Target, toxin HigB-1: MIKTFSDKSTKEFWDTGKSQRMPPANLRKASKKKLAMLNSATRLEDLRIPRGNRLEELHHDRRGQHSIAINDQFRVCFVWRDGDAYDVEITDYH

Starting minibinder, 65 residues: SLIPAAQREHPLQLLLSVADDPDLLRQIKAMLREKFSGPGSRRQFRRLMRRFEREDRRQRRAAAQ

The two are predicted to dock like this:
Amino acid sequence: MIKTFSDKSTKEFWDTGKSQRMPPANLRKASKKKLAMLNSATRLEDLRIPRGNRLEELHHDRRGQHSIAINDQFRVCFVWRDGDAYDVEITDYH
Amino acid sequence: SLIPAAQREHPLQLLLSVADDPDLLRQIKAMLREKFSGPGSRRQFRRLMRRFEREDRRQRRAAAQ
């Protein structure tokens, strides 16, 4: 389940379904689907399906984080702890 | 809005959010079926599927009006 956000824009989008800048308007549906997957997950392994999530453990500056893809450019980054997602953020990930 | 403030029944809301994409829906159903494969969980999975189908039909009817 999603417990916290590290980004006010992502939190507003999750709470209201609206976004000014993040996510871009053309990605709202895809972003909702990915956040719903993250919120429904009870184990990190749940997020390996669908394969298009491209679940990834992050390194260096984001060590201790994971991500799932919204598309080729945008990802949902989060910390997974005790069956929940923390510091959830939609990011531009070129 | 289907998603943020009304996120009360996470598996049901997930199914409804992917219902417009048959490939995603199939993959999510398979994942949920696997999660509900333990003892006593098969009845819970069938209940979830019945609820999803009922709610999906209701939402499609409302959208067609």

The site on the target combines helical residues K29, K33, A36, M37, N39, S40 and D46 with loop residues M1, T42, I49 and P50. The binder meets it with its first two helices and the loop between them. All structures and effects described here are computed, and none is confirmed by experiment.

Every replacement is made in the binder. Each design is built on and compared with the template, the best design so far, which at first is the starting sequence.

## Positions 31 and 35

Binder M31 rests against target I49, while binder K35 hydrogen-bonds to target T42 and forms a salt bridge with target D46. What follows from M to L at position 31 with K to Y at position 35?

The pair is predicted to diminish binding sharply, and no reliable pose emerges. Losing the charge opposite target D46 is a plausible cause, but the branched leucine may also contribute.

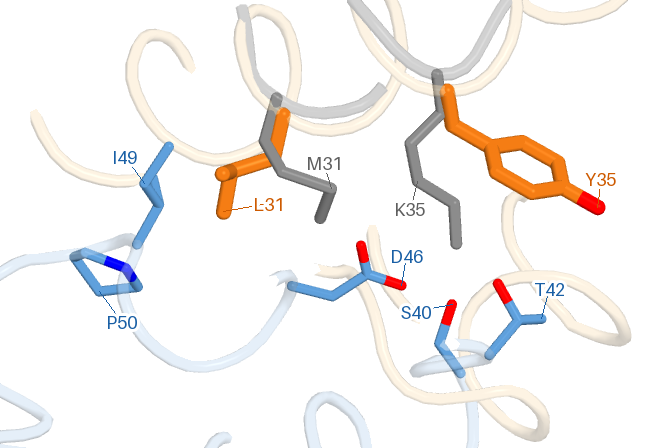
M to L at position 31 and K to Y at position 35 on the template's pose, with old side chains gray, new ones orange, and target residues including T42, D46 and I49 blue. Each close-up shows one of several predicted models, with close polar atoms joined by dashes; the text follows the consensus of the predictions, so the two can differ.

## Positions 3 and 31

What about I to V at position 3, which has no steady target contact, together with M to I at position 31, which touches target I49?

Predicted binding diminishes greatly, and the binder's placement becomes uncertain. Isoleucine may fit helix 2 less well than flexible methionine, though the two effects cannot be separated.

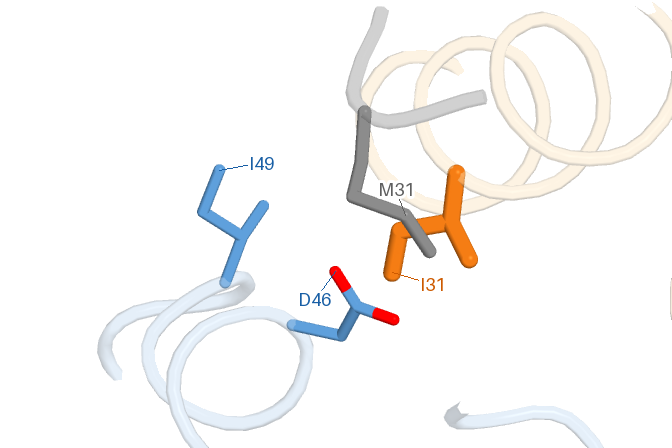
M to I at position 31, with target D46 and I49.

## Position 10

Binder H10 lies against target M1 and S40 and hydrogen-bonds to target N39. How does H to Y at position 10 fare?

It is predicted to diminish binding. There is no dependable pose to inspect, but the larger ring may crowd this part of the site.

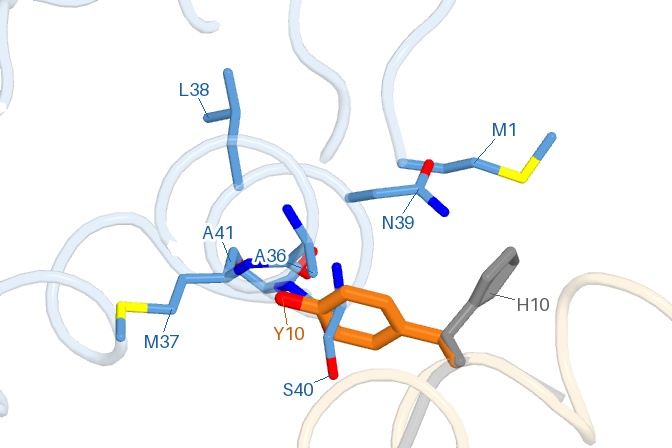
H to Y at position 10 on the template's pose, near target M1, N39 and S40.

## Positions 4 and 20

Binder P4 has no lasting target contact, and binder D20 forms a salt bridge with target K33. What do P to V at position 4 and D to L at position 20 do?

Together they greatly diminish predicted binding, leaving the pose unresolved. Leucine cannot pair with lysine's charge, a likely cost, although removing the proline may matter too.

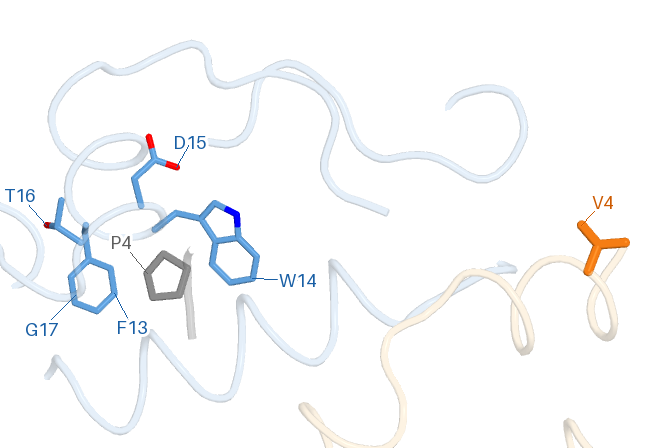
P to V at position 4 on the template's pose, with target F13 through G17.

## Position 5

Does A to I at position 5 matter, given that this helix 1 alanine has no steady target contact?

It is predicted to diminish binding severely, with no trustworthy pose. The contacts do not explain this, though isoleucine generally favors helices less than alanine does.

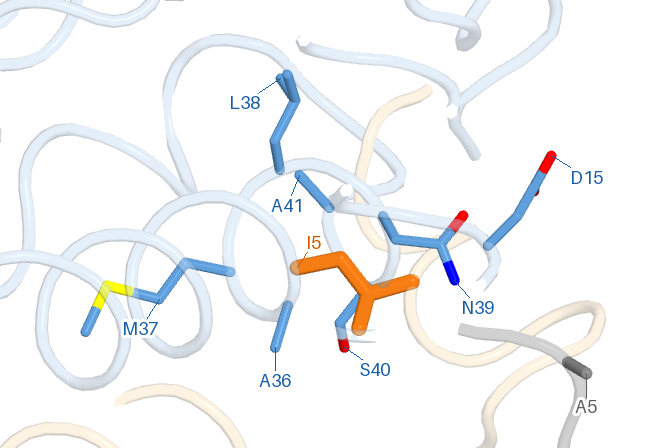
A to I at position 5 on the template's pose, with target D15 and A36 through A41.

## Position 14

Binder L14 nestles against target A36, M37 and S40. What comes of L to T at position 14?

Modelled binding diminishes steeply, and the binder finds no clear placement. Threonine is shorter and more polar, so it probably cannot cover this largely nonpolar patch.

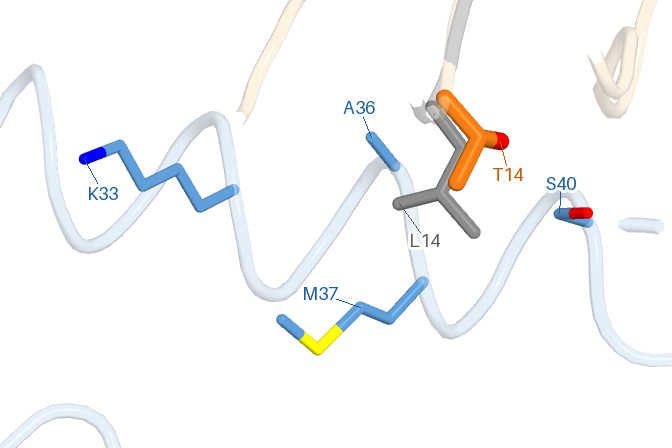
L to T at position 14 on the template's pose, with target A36, M37 and S40.

## Position 17

Binder S17, in helix 1, only grazes target K33 and A36. What does S to A at position 17 change?

It is predicted to boost binding, and this design becomes the template. Alanine touches the same residues just as lightly, so the gain may come from a steadier helix or from shedding a poorly satisfied hydroxyl.

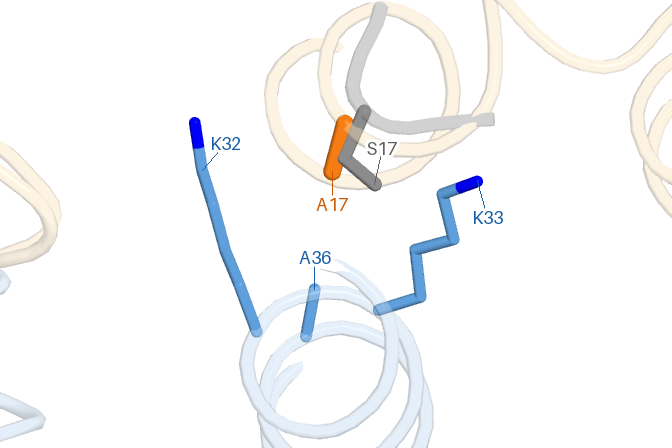
S to A at position 17, with target K32, K33 and A36.

## Position 24

How does L to Y at position 24 fare, where the leucine sits against target M37 and P50?

Binding is predicted to diminish greatly. No reliable pose remains, and one inference is that tyrosine is too long or too polar for this spot.

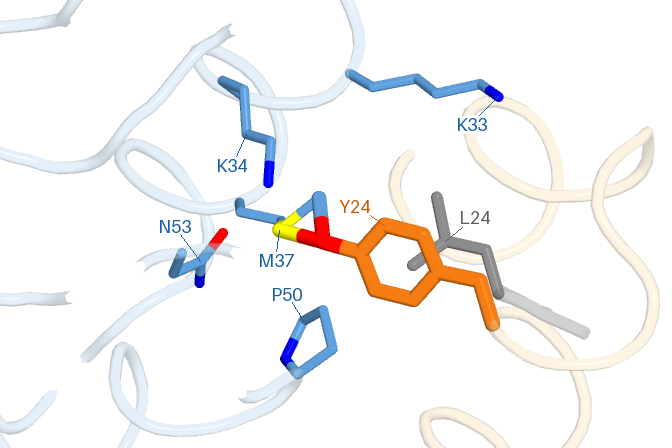
L to Y at position 24, with target residues including M37 and P50.

## Positions 2 and 10

Binder L2 has no steady target contact, whereas binder H10 meets target M1, N39 and S40. What results from L to K at position 2 with H to A at position 10?

The pair is predicted to boost binding greatly, and both replacements enter the template. Binder K2 also lacks a steady partner, and binder A10 rests on target S40 alone. Relief of crowding would fit the earlier tyrosine result, but neither replacement can be credited separately.

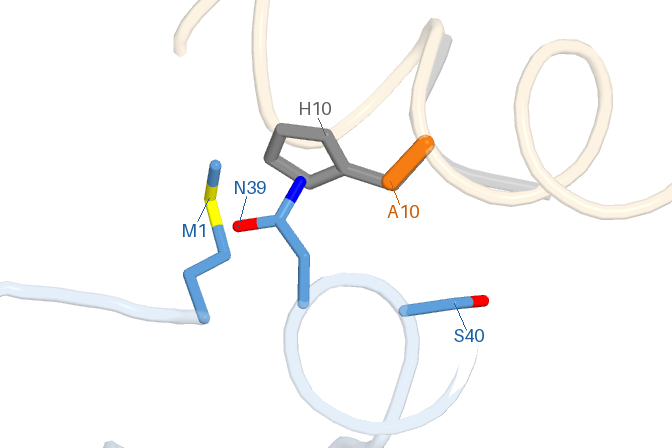
H to A at position 10, with target M1, N39 and S40.

## Position 11

Binder P11 just brushes target S40. What is the effect of P to Y at position 11?

Predicted binding gets a boost, and the tyrosine joins the template. It lies against target S40, which now also hydrogen-bonds to the backbone of binder A10. Binder Q7 leaves target M1 to touch target T42 and hydrogen-bond to the target S40 backbone. Binder A10 and M31 lose their packing against target S40 and I49, respectively. Replacing proline may let helix 1 settle more favorably while the ring adds contact.

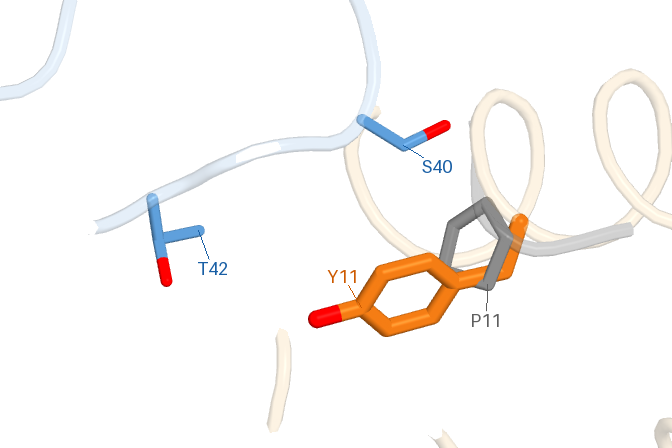
P to Y at position 11, with target S40 and T42.

## Positions 27 and 35

Binder Q27 skims target I49 and P50, and binder K35 engages target T42 and D46. What happens with Q to W at position 27 and K to Y at position 35?

This design is predicted to diminish binding sharply. The tryptophan leans on target P50 and the tyrosine hydrogen-bonds to target D46, but the salt bridge is gone, as are the contacts of binder positions 7 and 35 with target T42. Both designs carrying Y35 fare badly, which suggests the charge matters, though neither isolates it.

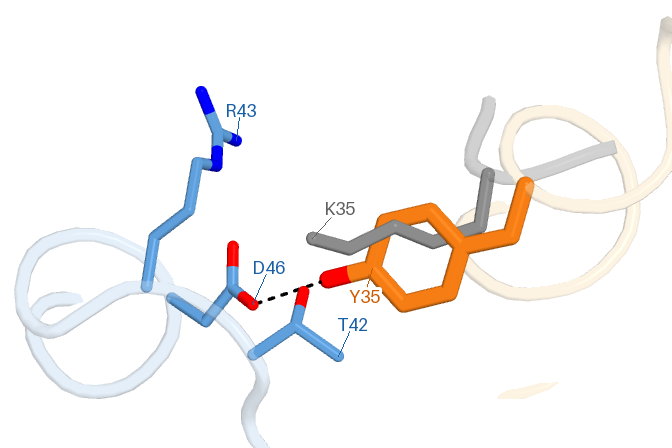
K to Y at position 35, with target T42, R43 and D46.

## Position 21

What does D to A at position 21 do, where the loop aspartate hardly reaches target K33?

Predicted binding is essentially unchanged, and the template stays. Alanine makes the same glancing contact, so this charge seems to contribute little.

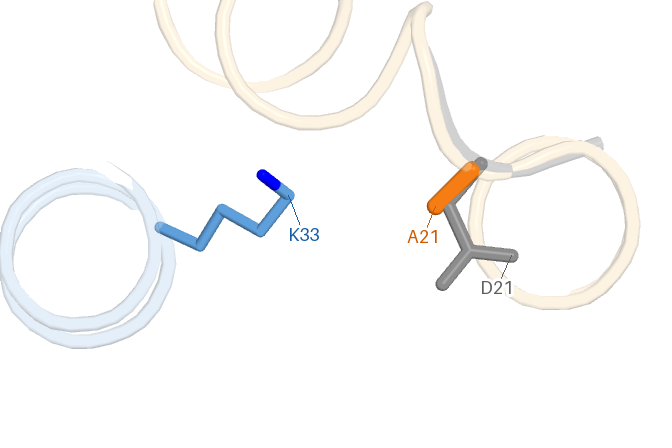
D to A at position 21, with target K33.

## Position 20

Binder D20 pairs its charge with target K33. How does D to W at position 20 compare?

It is predicted to diminish binding greatly. The ring lies against target K29 and K33, and binder L24 also reaches target K33, while binder K35 loses its hydrogen bond to target T42. The added packing apparently cannot replace the salt bridge, consistent with the earlier leucine here.

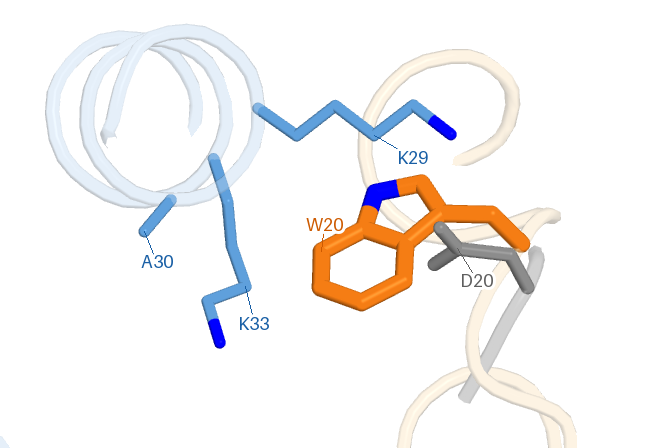
D to W at position 20, with target K29, A30 and K33.

## Position 23

Binder D23, in helix 2, has no regular target partner. Does D to E at position 23 make a difference?

Computed binding holds about level, so the template is kept. Glutamate preserves the charge and likewise finds no partner, which probably explains this, even though binder Q7 slips off target T42.

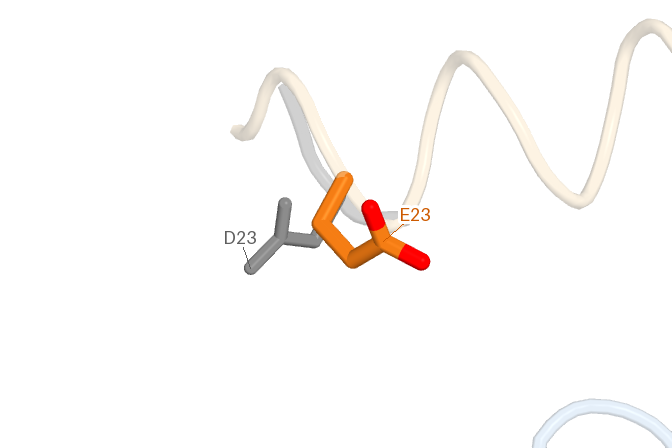
D to E at position 23, with no target residue close enough to draw.

## Position 59

What follows from Q to R at position 59, a helix 3 position without steady target contact?

Little changes in predicted binding, and the template stands. The arginine comes near the like charge of target K32, but any repulsion seems too weak to matter.

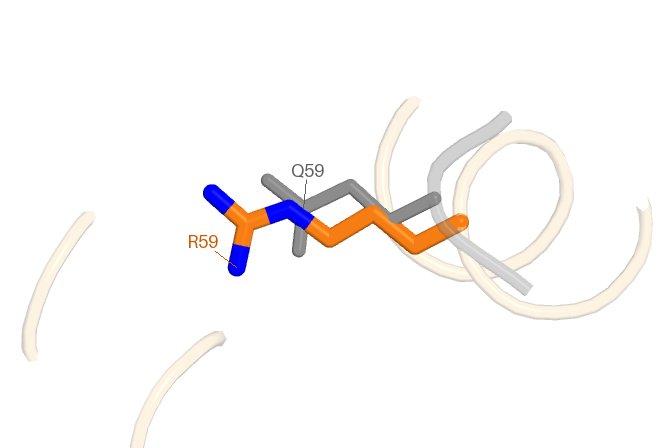
Q to R at position 59, with no target residue within drawing range.

## Position 56

Binder D56, also in helix 3, makes no lasting target contact. What about D to N at position 56?

Binding is predicted to stay much the same, and the replacement is not kept. Asparagine gains no contact, suggesting that this charge matters little to the interface.

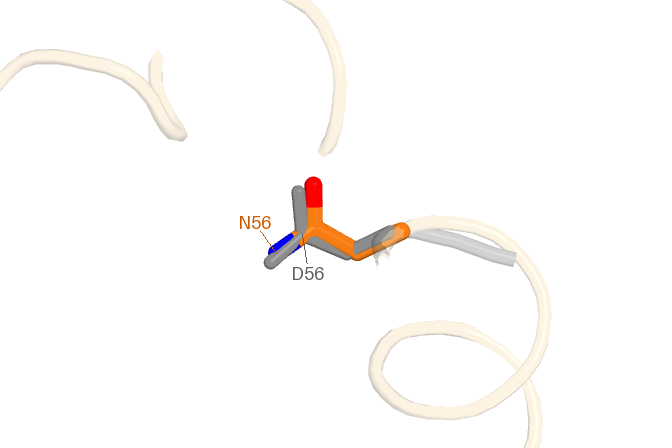
D to N at position 56, with no target residue near enough to show.

## Position 27

Binder Q27 lightly touches target I49 and P50. How does Q to I at position 27 fare?

The predicted effect is neutral, leaving the template as it is. Isoleucine only grazes target I49, and binder L14 loses its contact with target S40. The nonpolar side chain probably buries too little surface to help.

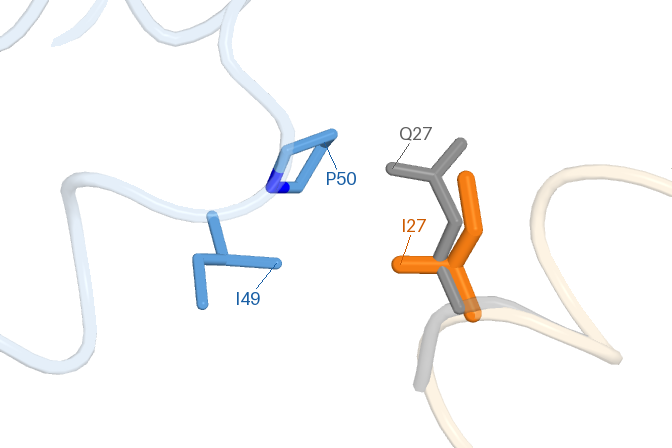
Q to I at position 27, with target I49 and P50.

## Positions 21 and 24

Binder D21 brushes target K33, and binder L24 rests on target M37 and P50. What comes of D to E at position 21 with L to I at position 24?

Predicted binding hardly moves, and neither replacement is carried forward. The longer glutamate forms a salt bridge with target K33, the isoleucine keeps only target P50, and binder M31 now meets target D46 and I49. Gains and losses may cancel, or each may be small.

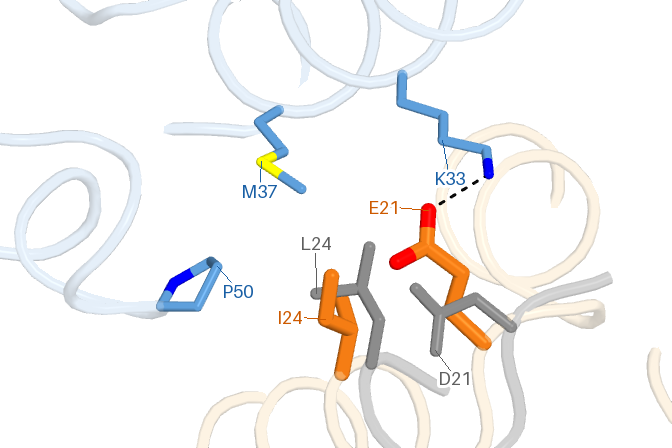
D to E at position 21 and L to I at position 24, with target K33, M37 and P50.

## The resulting design

The best design overall carries L to K at position 2, H to A at position 10, P to Y at position 11 and S to A at position 17. Together they are predicted to boost binding greatly over the start, with a confidently modelled interface.

Its sequence: SKIPAAQREAYLQLLLAVADDPDLLRQIKAMLREKFSGPGSRRQFRRLMRRFEREDRRQRRAAAQ

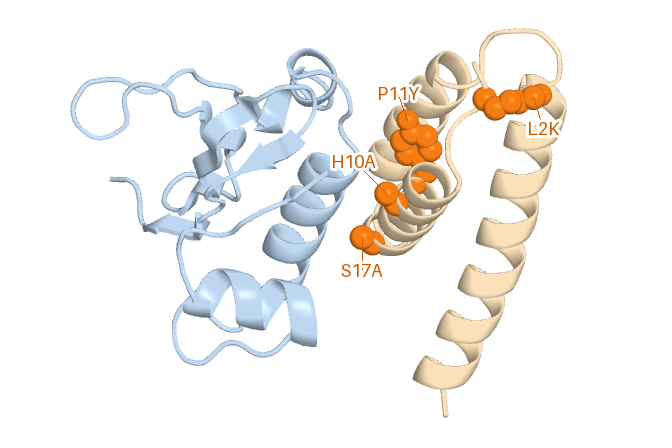
The whole final complex, with the target pale blue, the binder pale orange and side chains that differ from the start as orange spheres.

## What this target wants

The predictions favor a nonpolar center flanked by complementary charges. In the center, binder L14 covers target A36, M37 and S40, binder V18 lies along target K33, and binder L24 meets target M37 and P50. On the flanks, acidic binder D20 pairs with target K33, and basic binder K35 engages target D46 and T42.

Around target S40, the favored binder arrangement is a hydrogen-bonding Q7, a small A10 (tested only alongside K2) and an aromatic Y11. Alanine is also preferred at binder positions 5 and 17. Methionine is the cautious choice at position 31, although its replacements come only in pairs. Positions 21, 23, 27, 56 and 59 tolerate the single replacements tried without a predicted gain.

The predictions argue against a short polar residue at binder position 14, tyrosine at position 10 or 24, and trading either flanking salt bridge for uncharged bulk.